# Mutating a minibinder against a von Hippel-Lindau beta domain protein

The target was the von Hippel-Lindau disease tumour suppressor beta domain-containing protein from Culicoidea.

Target sequence, possibly a single domain: MEGDPNLKSEHAEIRSFVLFKNHTERTVDIYWVNYSSKFIHYSALAPAAQVPVNTYVTHPWVFIDKMTGERMLVSGKPVYYPEPWYTNIDSNGKLNRIEVRIHYPLRSLKDICTWKVFSSLQQKHNFLELEIPRTLVVDLRSCYNLYLMSNKLAK

Starting binder sequence: MIKFKFKFTKEQEELVEKAYQYLEETNEDEEFIEEILEDMTDDMNKEEFINQIIDFLKYVGLIQ

The two are predicted to dock like this:
Amino acid sequence: MEGDPNLKSEHAEIRSFVLFKNHTERTVDIYWVNYSSKFIHYSALAPAAQVPVNTYVTHPWVFIDKMTGERMLVSGKPVYYPEPWYTNIDSNGKLNRIEVRIHYPLRSLKDICTWKVFSSLQQKHNFLELEIPRTLVVDLRSCYNLYLMSNKLAK
Amino acid sequence: MIKFKFKFTKEQEELVEKAYQYLEETNEDEEFIEEILEDMTDDMNKEEFINQIIDFLKYVGLIQ
Repeated sequence: MEGDPNLKSEHAEIRSFVLFKNHTERTVDIYWVNYSSKFIHYSALAPAAQVPVNTYVTHPWVFIDKMTGERMLVSGKPVYYPEPWYTNIDSNGKLNRIEVRIHYPLRSLKDICTWKVFSSLQQKHNFLELEIPRTLVVDLRSCYNLYLMSNKLAK
Repeated sequence: MIKFKFKFTKEQEELVEKAYQYLEETNEDEEFIEEILEDMTDDMNKEEFINQIIDFLKYVGLIQ
């Protein structure tokens, strides 16, 4: 979660050479989380695109849907901590970049519907004007906060 | 041929040479191997570099 003071890069002792692969149908922004827990934009990946990155085991990365602000997942987790560079050696002893596949989160039907409602709003702050149960307003506020975050990071 | 900025002890030099030989023999892409090793030596001190070489050698079974 952004603003977590424990989510940050630490002094680097082990390199990691990764290949980020966007396995979603969305444009995904890739962020390096710096030593002050701030998300630093590195690249945007179109659907099916990939980018090689030279990084460190102690440097976390996060992945955000460019349009909605939703957090994408790697191996089911919203934060990727790189693995040591030497851990991806194939059966022939050949060293390869560590493949890091970015996926959409698995969602309940409620979550899918919540995002569809939010996405259909012509002005995103209008979720407050909907005549719906309080628990659904809370869910839409979460979508709105992610949307605001995405716009701020894109700037 | 990779030129290291560090002055290694004899033991350290043997470790680095063993790792380099393994990588060269198992990877036909010499440019990738050079990129990896140069990147490591540019951003880290000698002790950190040697520790990674040791970790690598243990991982592939070339040392205990």

Every verdict on binding came from scoring a predicted interface, so structures and outcomes alike were computed, not measured.

## 1. M40W+Q52M

M40W+Q52M was predicted to bind far worse than the starting design, the first reference. Binder M40, on helix 2, had rested against target R15, F17 and W85. Binder Q52, on helix 3, had hydrogen-bonded to target W85 and the backbone of E13 and R15. The mutant could not be placed reliably. Tryptophan's bulk or the loss of glutamine's amide could have been responsible.

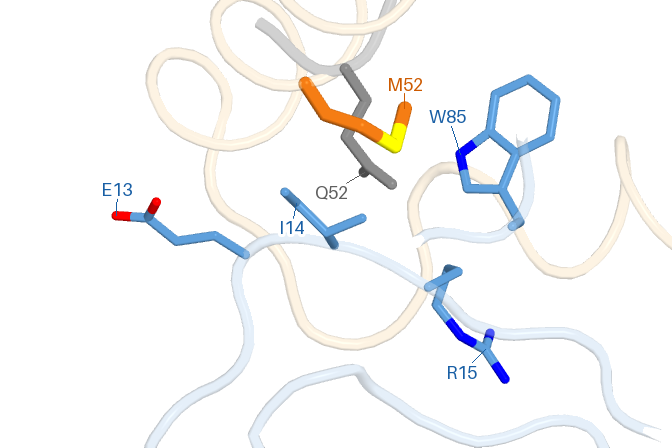
Q52M beside target E13, I14, R15 and W85, with the old side chain gray, the new one orange and target residues blue. Dashes in these pictures mark polar contacts in a single prediction; the discussion ignores those that don't recur across predictions.

## 2. N27F

Predicted affinity decreased sharply with N27F. In a binder loop, N27 had touched target K94 and L95 and hydrogen-bonded to the L95 backbone. No dependable complex emerged, perhaps because phenylalanine needs more room and its ring cannot make that bond.

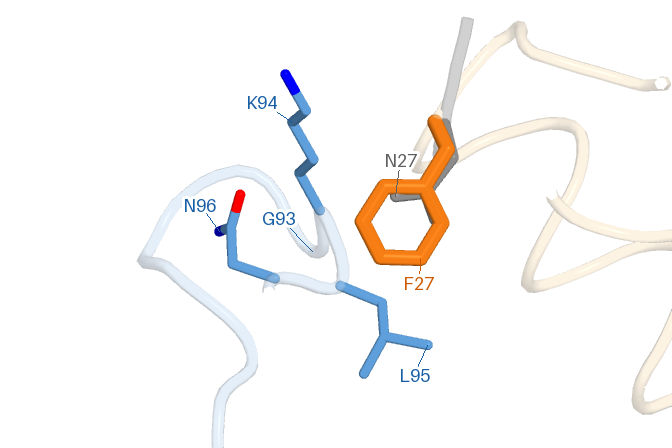
N27F laid onto the reference pose, near target G93, K94, L95 and N96.

## 3. F32L+Q52I

F32L+Q52I was far inferior by the score. It removed the helix 2 ring that had lain against target R97, along with the hydrogen bonds of binder Q52. The binding mode became uncertain, and either loss could have been the cause.

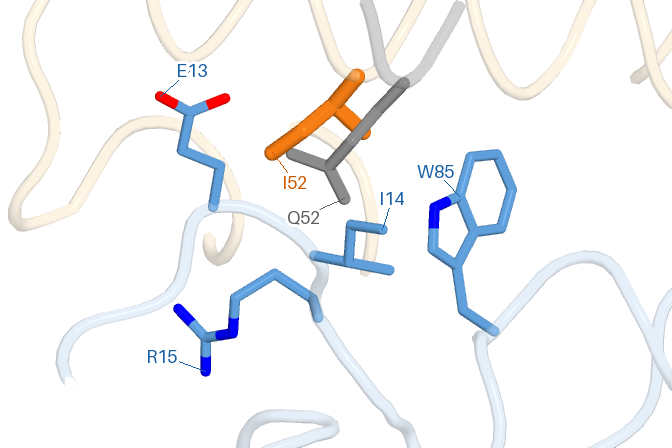
Q52I with target E13, I14, R15 and W85.

## 4. V60F

V60F was predicted to be strongly deleterious. Binder V60, on helix 3, had only grazed target I89. A larger side chain can sometimes close such a gap, but this mutant found no convincing position on the target. The faint original contact did not explain so large an effect.

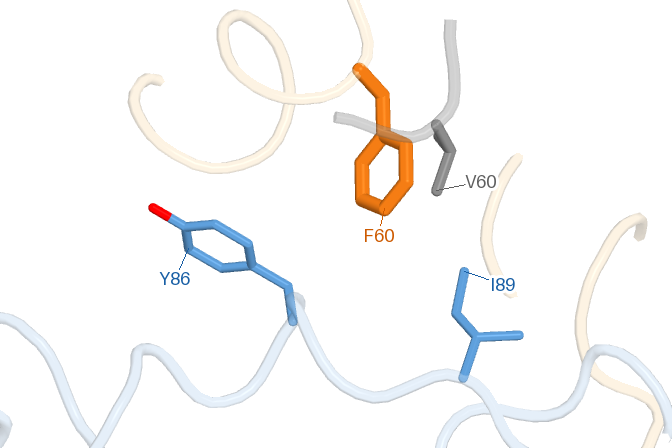
V60F near target Y86 and I89.

## 5. D43M

D43M was predicted to bind far better and became the reference. On binder helix 2, aspartate had scarcely reached target Y56, whereas methionine lay against target R15. Its extra length plausibly helped, since arginine offers a long flank for packing as well as a charge. The gain came even though binder M44 lost contact with target E13 and binder Q52 lost its bond to the target R15 backbone.

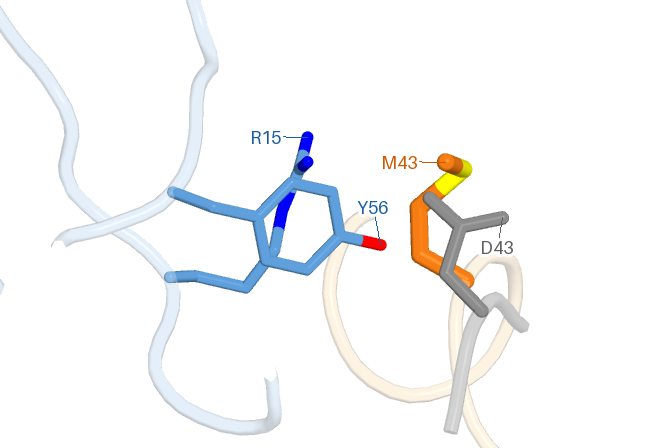
D43M with target R15 and Y56.

## 6. D39T+Q52N

With D39T+Q52N, predicted affinity decreased greatly. Binder D39, on helix 2, had formed a salt bridge with target R15, touched F17 and hydrogen-bonded to N54. Threonine dropped the charge, while asparagine at binder position 52 held the amide one carbon shorter, possibly too short to reach target W85. The modelled complex was unreliable, and the two effects could not be separated.

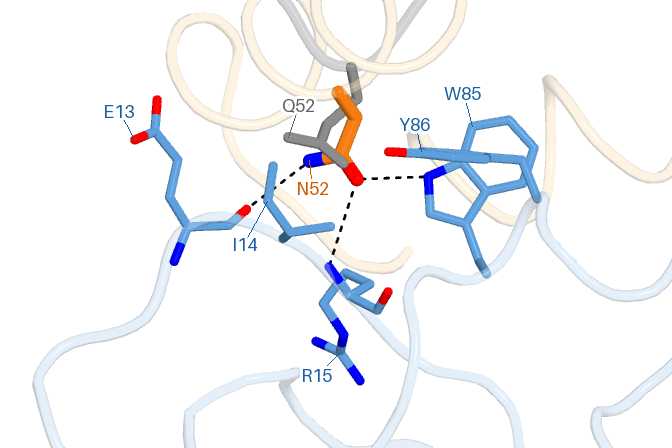
Q52N among target E13, I14, R15, W85 and Y86.

## 7. D39L+M43L

D39L+M43L was predicted to bind much worse. Both binder positions had contacted target R15. Leucine at 39 could supply neither a salt bridge nor a side-chain hydrogen bond, and at 43 it replaced a flexible chain with a shorter, branched one. With no trustworthy placement, either remained a possible cause.

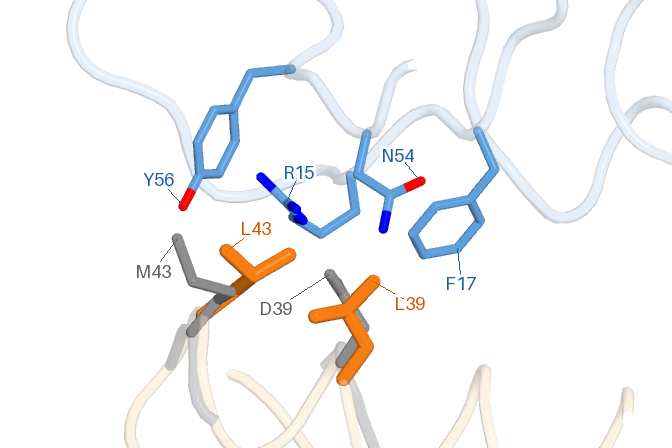
D39L+M43L laid onto the reference pose, with target R15, F17, N54 and Y56.

## 8. Y59H

Y59H was superior by the score and joined D43M in the reference. On binder helix 3, tyrosine had contacted target Y86, T87 and I89, and the smaller histidine kept Y86 and T87. Binder V60 now met target I89, binder Y22 hydrogen-bonded to the target G93 backbone, and binder D39 added packing against target N54. A smaller ring may have let the whole binder settle more snugly.

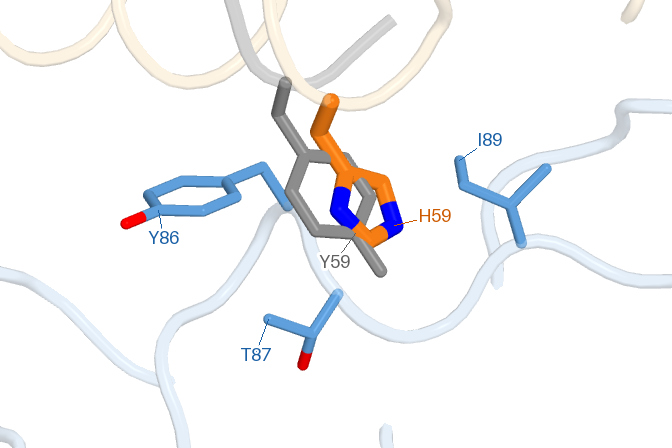
Y59H beside target Y86, T87 and I89.

## 9. Q52R

Q52R caused a large decrease in predicted affinity. In the reference, binder Q52 touched target I14 and hydrogen-bonded to W85 and the backbone of E13 and R15. The mutant had no well-defined binding mode. Glutamine both donates and accepts hydrogen bonds, whereas the longer, charged arginine only donates, so this lone mutation suggested a site that depended on glutamine's size and bonding pattern.

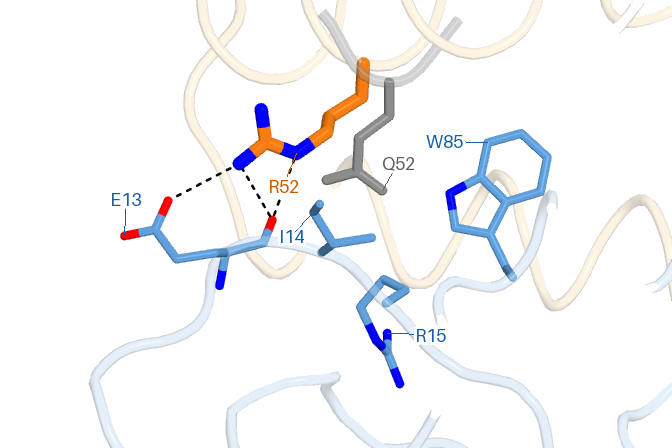
Q52R with target E13, I14, R15 and W85.

## 10. M43E+D55N

M43E+D55N was predicted to be neutral and was not kept. Binder E43 preserved the packing against target R15 and added a hydrogen bond to Y56. On helix 3, binder N55 touched target Y86 as aspartate had. Unless the mutations offset each other, this suggested that reach mattered more than hydrophobicity at position 43.

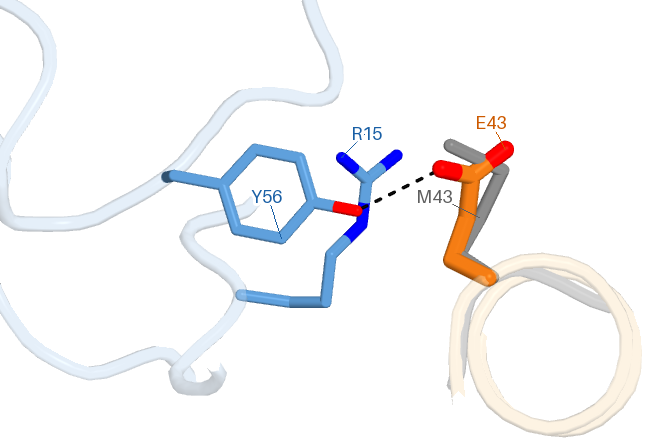
M43E beside target R15 and Y56.

## 11. L23F+E35D

L23F+E35D left predicted affinity about level, and the reference stood. On helix 1, binder F23 contacted target L95 as leucine had. On helix 2, the shorter D35 lost the salt bridge to target R97. Binder D39, Q52 and H59 also shed some contact with target N54, E13 and T87, respectively. Either these interactions were dispensable or the phenylalanine compensated.

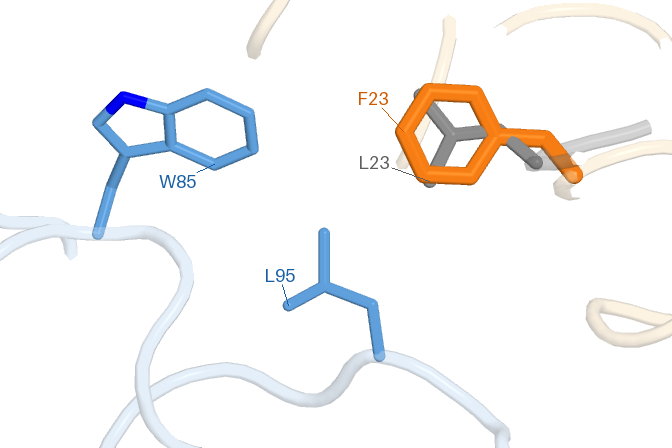
L23F near target W85 and L95.

## 12. D39W

By the score, D39W was greatly inferior. A bulky, neutral indole replaced the small carboxylate that had paired with target R15 and hydrogen-bonded to N54. The binder's position could no longer be predicted with confidence. Lost polar bonds, crowding or both were plausible reasons.

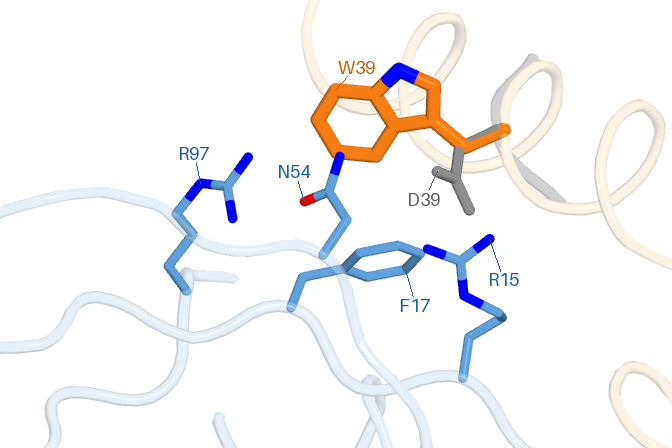
D39W among target R15, F17, N54 and R97.

## 13. E48D

E48D was predicted to bind about as well as the reference and was set aside. Binder E48, on helix 3, had touched target E13, bringing two negative charges together. Aspartate gave up the packing but kept its charge nearby, so any repulsion probably persisted.

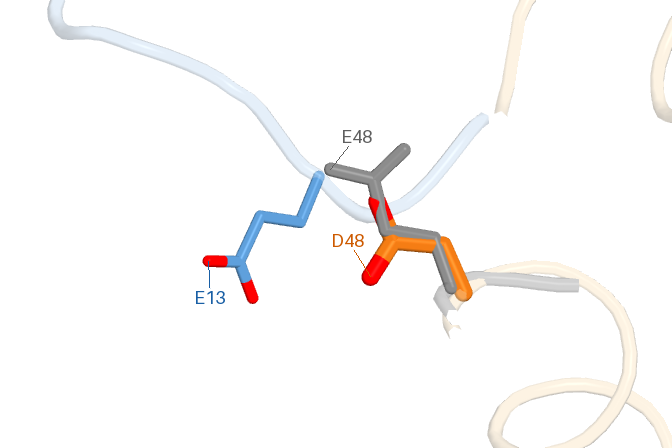
E48D next to target E13.

## 14. M44L+E48L

Predicted affinity increased with M44L+E48L, and both mutations entered the reference. In a binder loop, L44 kept methionine's contact with target R15. Binder L48 still lay against target E13 but carried no charge. Relief of repulsion was a reasonable inference, although neither mutation was tested alone.

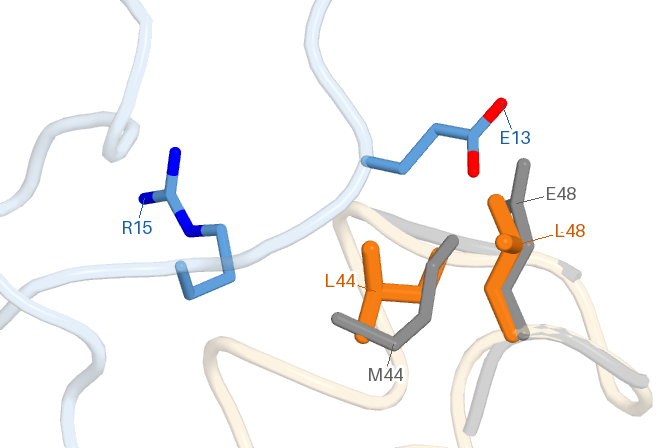
M44L+E48L with target E13 and R15.

## 15. N51K

N51K was predicted to be highly deleterious. The mutation added a positive charge to binder helix 3, but neither asparagine nor lysine made a lasting contact with the target. The contacts did not explain this result.

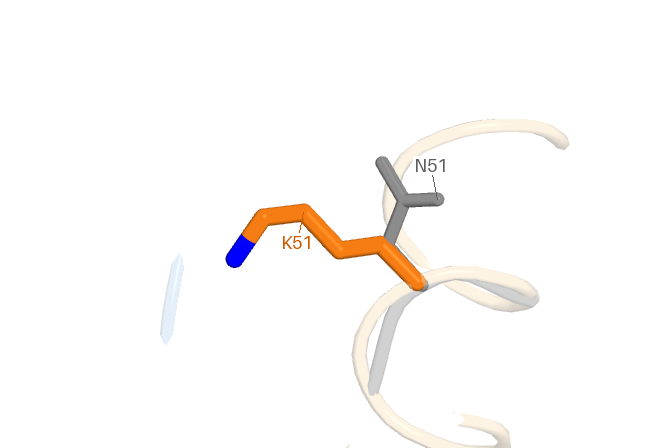
N51K, with no target residue close enough to draw.

## 16. D39Y+L48K

D39Y+L48K was predicted to bind far worse. Binder Y39 touched target R15, F17 and W85 and hydrogen-bonded to the E13 backbone, but the R15 salt bridge and N54 bond were gone. Binder K48 made no stable contact, despite being opposite in charge to target E13. The interface also rearranged: among other shifts, binder F32 reached target F17 while binder M40 left target R15 and F17. The new contacts apparently did not make up for the old.

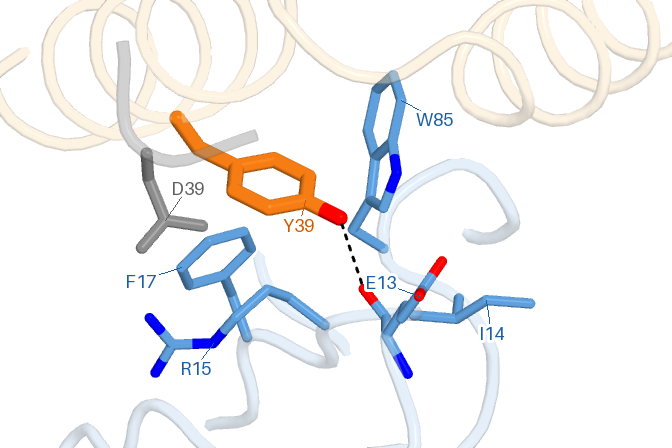
D39Y with the old binder laid onto the new pose, near target E13, I14, R15, F17 and W85.

## 17. I36V

Predicted affinity decreased steeply with I36V. On binder helix 2, valine kept isoleucine's contact with target F17 and also touched L95. New polar contacts appeared, including a salt bridge from binder E28 to target K94. However, binder T26, M40 and M43 lost their packing against target G93, F17 and R15, respectively. Removing a single carbon may have changed how the helix sat.

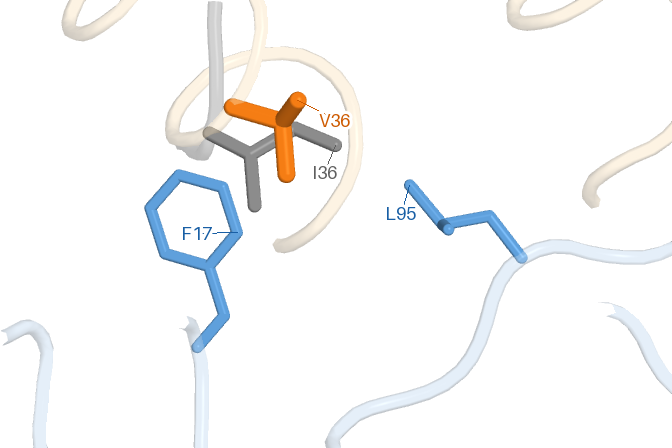
I36V beside target F17 and L95.

## What the predictions favored

The best design carried D43M+M44L+E48L+Y59H. It was predicted to bind far better than the start, with a confidently modelled interface.

Final sequence: MIKFKFKFTKEQEELVEKAYQYLEETNEDEEFIEEILEDMTDMLNKELFINQIIDFLKHVGLIQ

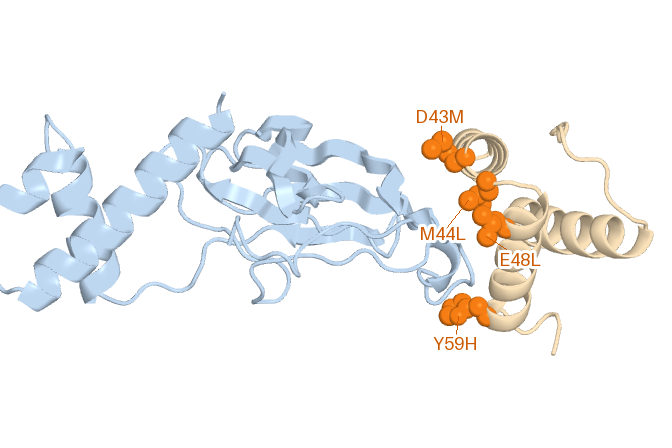
The whole final complex, with the target pale blue, the binder pale orange and side chains that differ from the start as orange spheres.

The predictions favored two polar anchors on the binder: aspartate at 39 for target R15 and N54, and glutamine at 52 for target W85 and the backbone of E13 and R15. Every mutant that altered either was predicted to bind far worse.

Around these anchors, they favored closely fitted packing: binder I36 and M40 against target F17, binder F56 against target W85 and Y86, and a long side chain at binder position 43 against target R15. Histidine was preferred to tyrosine at binder position 59, and leucines at 44 and 48 were favored as a pair, beside target R15 and E13. Binder N27 and F32 lay along the target loop from K94 to R97.

The predictions argued against bulky aromatics at binder positions 27, 39 and 60, valine at 36 and lysine at 51. Overall, they favored leaving both anchors and the central packing intact while adjusting the reach, size and charge of the side chains around them.